User: What is the target, and where does the binder sit?

Advisor: It is a YcxB-like protein domain-containing protein from Amedibacterium intestinale, possibly just one domain of it. The site combines a helical face, rich in aromatic and aliphatic side chains, with strands and loops rich in lysine and arginine. All structures and binding effects here are computed predictions, not experimental findings.

User: The target sequence is MKEESLEFESKLDKNDCKLLFKEYSYLRYLEYLINFLIVYYGIKLGYYFINKMAINNMDILYFVSYIFIRLIFYKMFQLKKRFKVVGTKIYLNNKLRNYSKVIISKDFLFIIIGRRRGVVKIPNGKKNEIIDFFDLNKVVYEVVDKPFKIERKI

The starting design, an 82-residue minibinder, is SLIDKIAGAALTAFIPALTAAIIQKKKDDEEDGGEHYETEEEAALSPEQKAYNEFLETPEENILEIAKKMLNAVEDVIIAAQ

The two are predicted to dock like this:
């Protein structure tokens, strides 16, 4: 009974990424920033092009860079991951992780690995099964509705 | 302009944060004696391909730190403009 395993695959599409950004404030505000900068420099470059004005190379650099950064962030979350738990051991893509706890939100598991966070999509209808399994096998977890707020320096 | 300063600060923070995250991931993996299941396809890969694939498999483990560094750099610019 305690030796049972829980295993599934996680792959986030673009809508899943937007849900993730709502649950994780640092990612949400970063997405707002990146999207704003892309739109701002896109409009600025378009205005300069239409009015035949000289285009600043730094504006092109920012526009292209933030499109690229946005693609990297979404691509990184859209990679397929295999999630497996055996007793208290958690494996991501067949590699054992030395995690401290799991945070269970509405749609995601966050595997806390030191300073890093593994993100796993909860399959539809499996949240209670995962919680029951964690309870049975004494996996350290907590359930959170709004998992993360931005820390402010001031 | 303030927007240009924000864009520059966030971009300047992104590249070293991404690089540091890759380096720290390699160090953590080298010190970690944990189990690893390797498929036949993975066994045929070169060490460089394995490192690249491993980074792609766990970028979300580092993205939150990268996001924090970028937003802190932006906050510093905003505070300085006040």
């Amino acid at each position: 009974m305690k030796e049972e395993s829980l295993e599934f695959e996680s792959k986030l599409d673009k809508n899943d990424c937007k849900l993730l950004f709502k649950e994780y404030s640092y990612l949400r505000y970063l997405e707002y920033l990146i999207n704003f900068l892309i739109v701002y420099y896109g409009i600025k470059l378009g205005y300069y092009f239409i009015n035949k004005m000289a285009i600043n190379n730094m504006d092109i650099l920012y526009f292209v860079s933030y499109i690229f950064i946005r693609l990297i962030f979404y691509k990184m979350f859209q990679l397929k991951k295999r999630f497996k738990v055996v007793g208290t051991k958690i494996y991501l893509n067949n590699k054992l992780r030395n995690y401290s706890k799991v945070i269970i939100s509405k749609d995601f598991l966050f595997i806390i690995i030191g300073r890093r966070r593994g993100v796993v999509k909860i399959p539809n209808g499996k949240k209670n099964e995962i919680i029951d399994f964690f309870d049975l096998n004494k996996v350290v977890y907590e359930v959170v509705d709004k998992p993360f707020k931005i820390e402010r320096k001031i | 302009s303030l927007i240009d300063k924000i864009a520059g600060a966030a971009l300047t923070a992104f590249i070293p944060a991404l690089t540091a995250a890759i380096i720290q991931k390699k160090k953590d993996d080298e010190e970690d004696g944990g189990e690893h299941y390797e498929t036949e396809e993975e066994a045929a890969l070169s060490p460089e391909q394995k490192a690249y694939n491993e980074f792609l498999e766990t970028p979300e483990e580092n993205i939150l730190e990268i996001a924090k560094k970028m937003l802190n750099a932006v906050e510093d610019v905003i505070i300085a403009a006040q």

Each round changes the parent sequence, the best design so far. What comes of E57L with N62S?

Advisor: Predicted binding is unchanged. In the binder's third helix, Glu57 rests against target Asn93, and leucine keeps that contact while also reaching target Leu79. Binder position 62 has no lasting contact as either asparagine or serine. Neither change is kept.

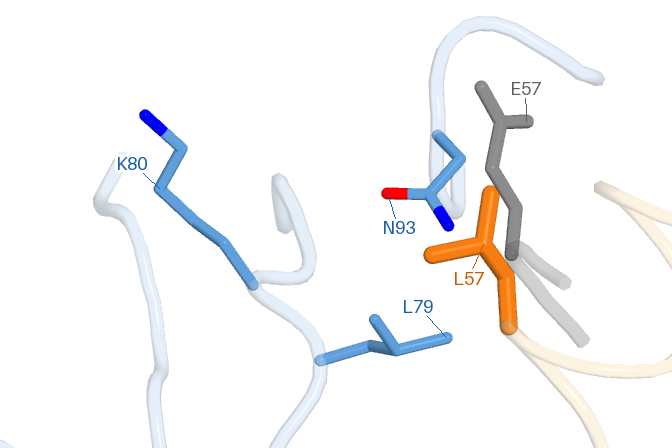
E57L is shown near target Leu79, Lys80 and Asn93, with the old side chain gray, the new one orange and target residues blue. In every panel, a dashed line is a polar contact in that particular model; a bond that most other predictions lack is treated as absent in the text.

User: What about I6L with A67E?

Advisor: Computed binding stays level, and the parent sequence stands. Position 6, in the binder's first helix, only grazes the target either way. In the third helix, Ala67 touches target Leu30, while glutamate also reaches target Tyr26 and Leu27 and hydrogen-bonds to their backbone. The cost of placing a charge among hydrophobic residues may offset those bonds.

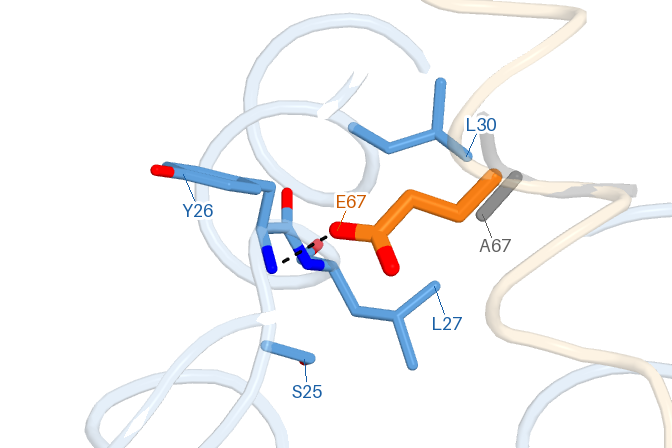
A67E is shown with target Ser25, Tyr26, Leu27 and Leu30.

User: And T39I?

Advisor: It is computed to be neutral and is not kept. Thr39, in a binder loop, only brushes target Asn94, and isoleucine finds no regular partner, so this side chain probably contributes little.

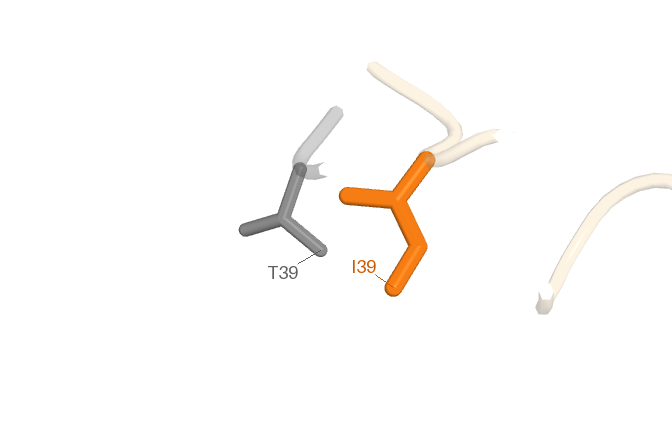
T39I is shown with the old binder laid onto the new pose and no target residue close enough to draw.

User: How do Y37E and E61Q fare together?

Advisor: Predicted binding is about the same, so both are dropped. The binder loop loses Tyr37's contacts with target Tyr91 and Asn94. In the third helix, Gln61 still touches target Arg116 but lacks the charge for glutamate's salt bridge. New bridges, from binder Asp28 to target Arg115 and binder Asp32 to target Arg97, may compensate.

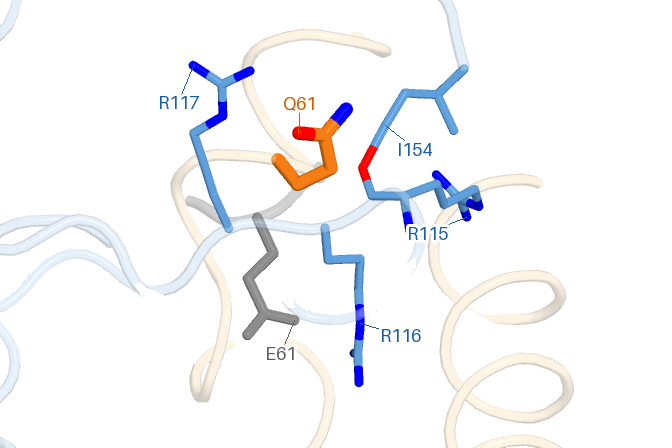
E61Q is shown near target Arg115, Arg116, Arg117 and Ile154, with the old binder laid onto the new pose.

User: What happens with E54H and K68G?

Advisor: Computed binding holds steady, and the parent sequence stays. Both lie in the binder's third helix, where neither residue at 54 engages the target consistently. Lys68 leans on target Tyr26 and glycine nearly loses that contact, suggesting it is worth little.

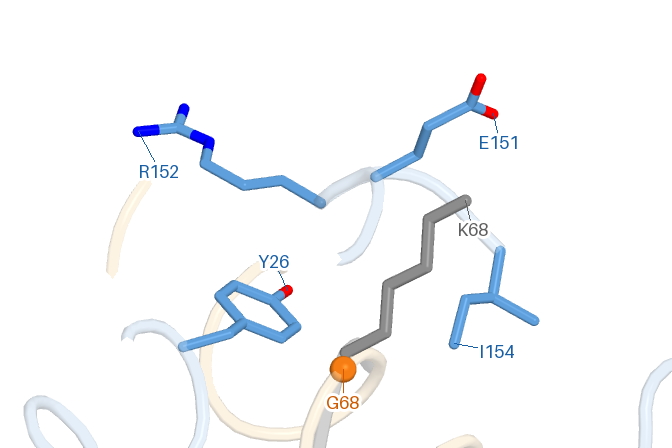
K68G is shown with target Tyr26, Glu151, Arg152 and Ile154.

User: What does H36R do?

Advisor: It leaves predicted binding unchanged and is not adopted. Histidine and arginine alike, at this binder loop position, merely skim target Asn93, Asn94 and Lys95, so the longer, charged side chain gains no partner.

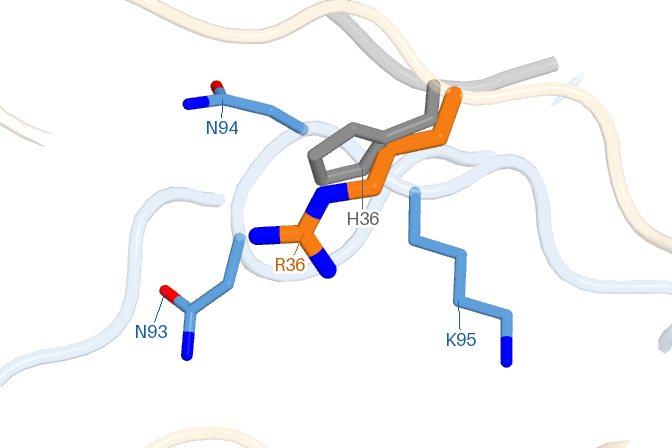
H36R is shown beside target Asn93, Asn94 and Lys95.

User: And A7E with F55Y?

Advisor: The pair is predicted to destabilize the complex greatly and is discarded. In the parent sequence, Ala7 of the binder's first helix nestles among target Leu37, Tyr41 and Tyr62, and Phe55 of the third helix touches target Met76. The variant has no reliable modelled placement, so its contacts are unknown. Forcing a larger, charged group into alanine's niche is a plausible cause, but the added hydroxyl at 55 could also matter.

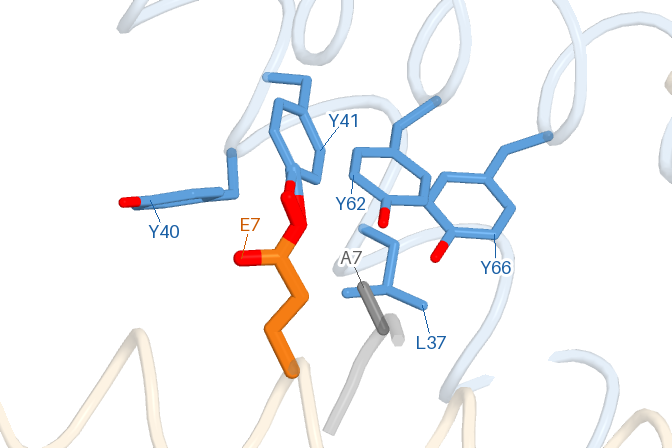
A7E is shown with target Leu37, Tyr40, Tyr41, Tyr62 and Tyr66.

User: What about E57N with L64F?

Advisor: Predicted binding is improved, and this becomes the parent sequence. In the binder's third helix, Asn57 hydrogen-bonds to target Asn93, which glutamate only touched. Phe64 keeps leucine's contacts with target Tyr24, Leu27 and Arg117 and extends to Val119 and Ile154. A matched amide and a fuller hydrophobic fit both make sense, but their contributions cannot be separated.

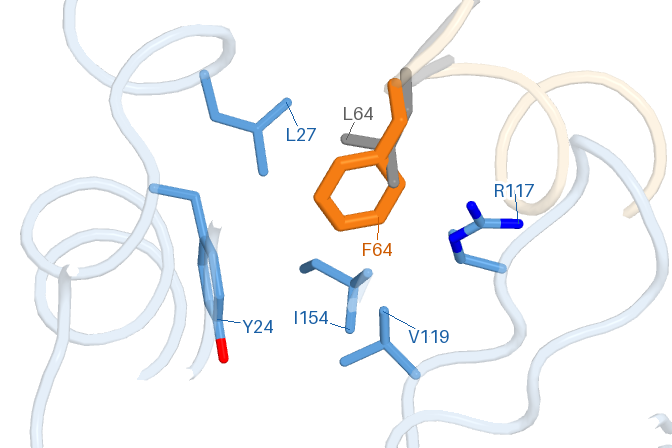
L64F is shown among target Tyr24, Leu27, Arg117, Val119 and Ile154.

User: How does L11T do?

Advisor: Computed binding goes down, so leucine stays. From the binder's first helix, Leu11 lies against target Tyr62, Ser65 and Tyr66, with a backbone hydrogen bond to Tyr66. Threonine retains only a hydrogen bond to Tyr66, and is probably too short and polar to cover this aromatic patch.

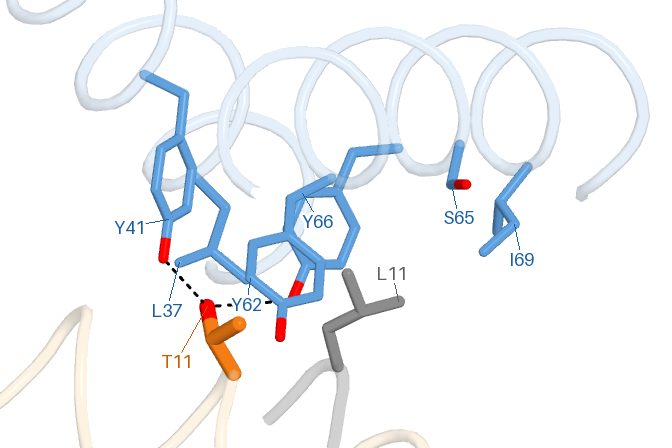
L11T is shown with target Leu37, Tyr41, Tyr62, Ser65, Tyr66 and Ile69.

User: And P59V?

Advisor: This change is predicted to stabilize the complex and is carried forward. Pro59, in the binder's third helix, touches target Met76, and valine reaches Ile72 as well. The wider nonpolar contact may explain the gain, as may restoring the backbone NH that proline cannot offer a helix.

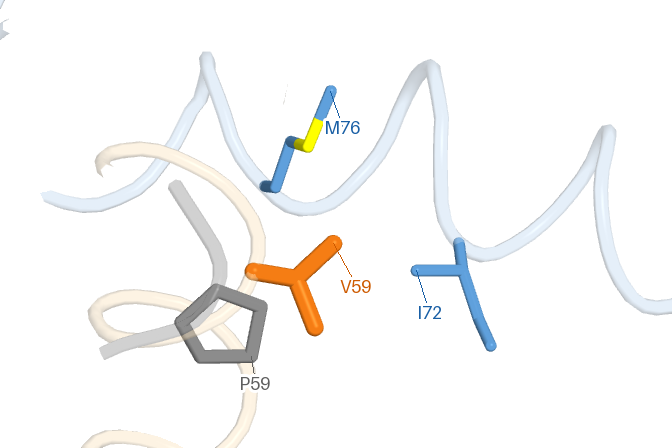
P59V is shown beside target Ile72 and Met76.

User: What comes of P16G with K68E?

Advisor: Predicted binding is unchanged, and neither is retained. Position 16, in the binder's first helix, has no persistent target contact before or after. Binder Glu68 rests on target Tyr26 as lysine does, so charge seems to matter little there.

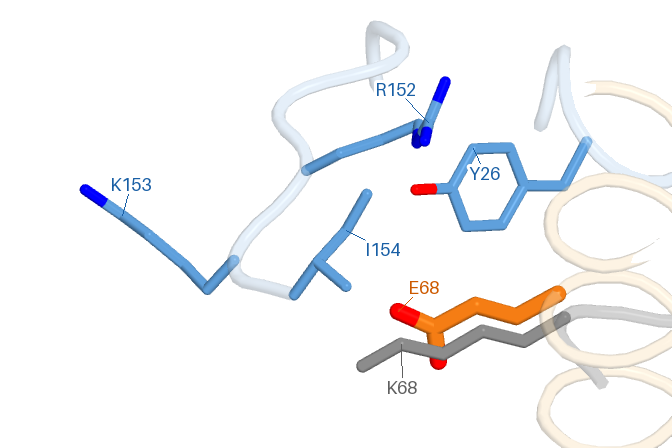
K68E is shown with target Tyr26, Arg152, Lys153 and Ile154.

User: What does N53F do?

Advisor: It is computed to be neutral, so asparagine remains. In the binder's third helix, the ring turns a glancing contact with target Leu79 into a firm one. Hydrogen bonds from binder His36 and Tyr37 to target Asn94 disappear, perhaps cancelling the benefit.

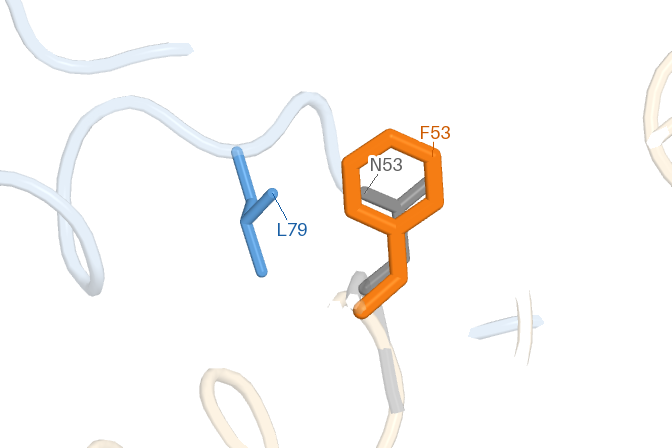
N53F is shown next to target Leu79.

User: And I6M with K68V?

Advisor: Computed binding is essentially the same, and the parent sequence stands. Binder Met6, like isoleucine, only grazes target Leu33, and now Tyr66 too. Binder Val68 preserves lysine's contact with target Tyr26. Both positions appear tolerant.

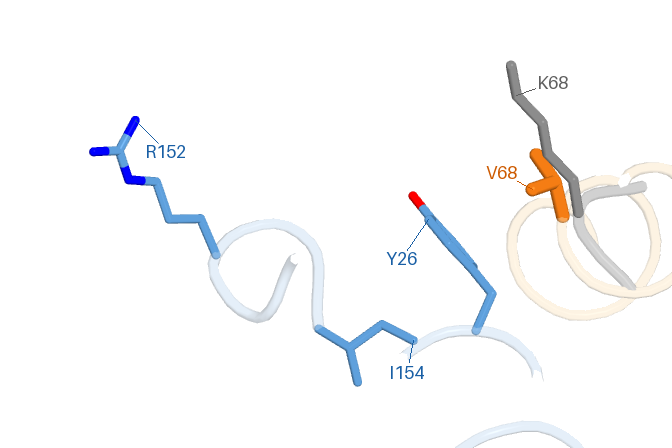
K68V is shown with target Tyr26, Arg152 and Ile154.

User: How do D32N and E60Y fare?

Advisor: Predicted binding is stronger, and both enter the parent sequence. In the binder's first helix, Asp32 has no regular partner, whereas asparagine touches target Leu96 and hydrogen-bonds to its backbone. In the third helix, Tyr60 gives up glutamate's salt bridge to target Lys81 but still contacts Met76, Phe77 and Lys81, and adds Val119, including a hydrogen bond to its backbone. A ring with a polar tip suits such mixed surroundings, though either change could supply the gain.

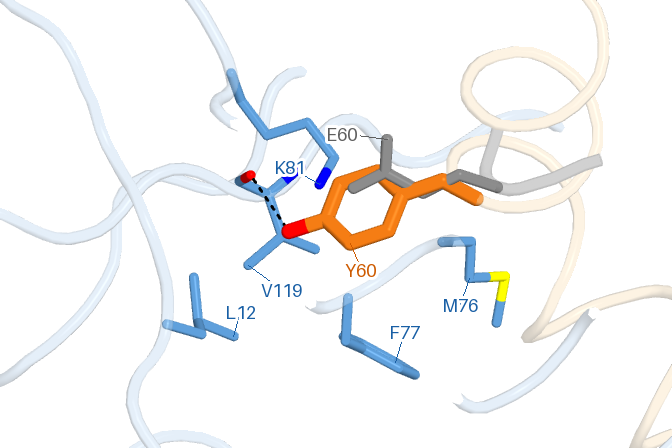
E60Y is shown among target Leu12, Met76, Phe77, Lys81 and Val119.

User: What about Y60V?

Advisor: Predicted binding is sharply reduced, so tyrosine stays. Binder Val60 touches only target Met76, losing Phe77, Lys81, Val119 and the hydrogen bond, and binder Phe55 and Leu56 lose contacts too. Both glutamate and tyrosine span this area, so reach, perhaps with a polar tip, seems to matter more than hydrophobicity alone.

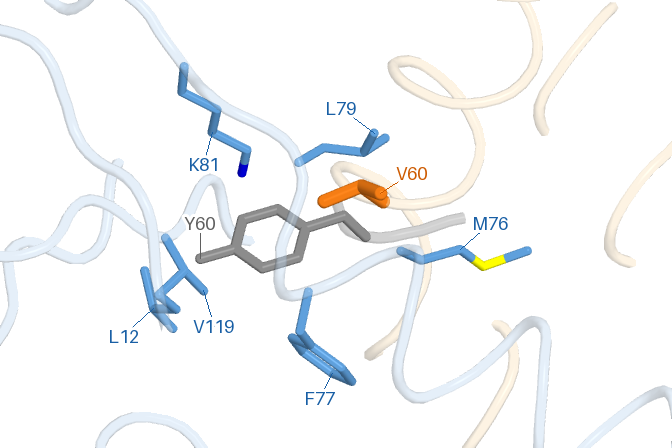
Y60V is shown with target Leu12, Met76, Phe77, Leu79, Lys81 and Val119.

User: And L11N?

Advisor: It is computed to be unfavorable and is dropped. Binder Asn11 hydrogen-bonds to target Tyr41 and Tyr66 and still touches Tyr62, but loses leucine's contact with Ser65, while nearby first-helix contacts rearrange. As with threonine, polar bonding apparently cannot replace leucine's nonpolar bulk.

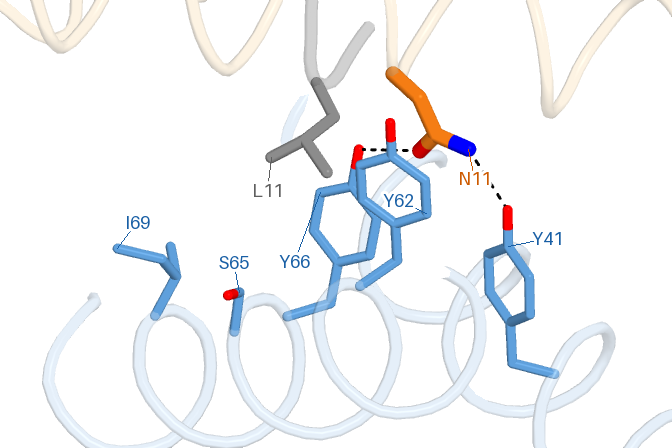
L11N is shown with target Tyr41, Tyr62, Ser65, Tyr66 and Ile69.

User: What happens with D29T?

Advisor: Computed binding goes down steeply, and aspartate is retained. Asp29, in the binder's first helix, forms a salt bridge with target Lys95, while threonine makes no lasting contact. The binder shifts, and its Asn32 loses the hydrogen bond to target Leu96. The bridge probably anchors the binder against this basic loop.

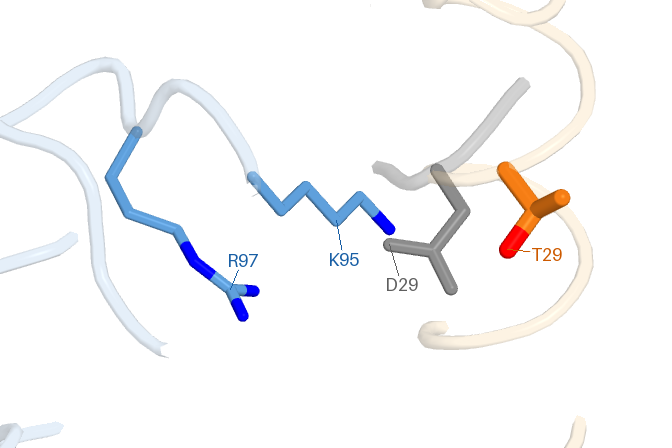
D29T is shown near target Lys95 and Arg97.

User: Which design is best overall?

Advisor: The one carrying D32N, E57N, P59V, E60Y and L64F, whose predicted binding is far stronger than the starting design's, with a confidently modelled interface.

Its sequence is SLIDKIAGAALTAFIPALTAAIIQKKKDDEENGGEHYETEEEAALSPEQKAYNEFLNTVYENIFEIAKKMLNAVEDVIIAAQ

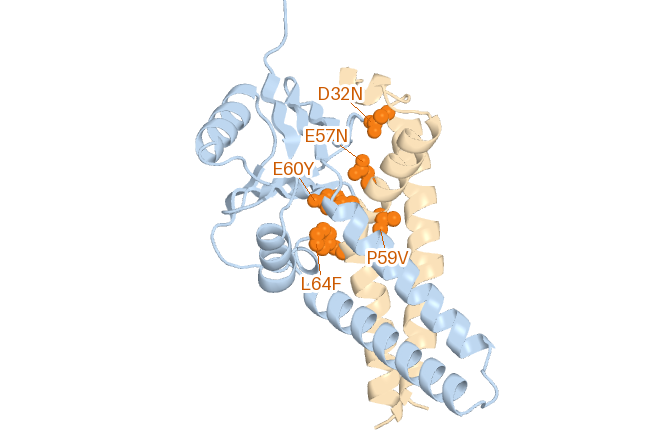
The whole final complex is shown with the target pale blue, the binder pale orange and side chains that differ from the start as orange spheres.

User: What does this target want from a binder?

Advisor: On the binder's first helix, the predictions favor leucine at 11 against the target's tyrosines, aspartate at 29 facing target Lys95, and probably a small residue at 7. On the third helix, they favor valine over proline at 59, against target Ile72 and Met76, and a long side chain such as tyrosine at 60, reaching target Phe77, Lys81 and Val119. Phenylalanine at 64 and hydrogen-bonding asparagines at 32 and 57 also belong to the favored design, though each is supported only as part of a pair of changes.

Binder positions 6, 36, 39 and 68 look tolerant, with little predicted gain from the changes tried. The predictions argue against small polar residues at 11, a short side chain at 60, losing the acid at 29, and combining glutamate at 7 with tyrosine at 55.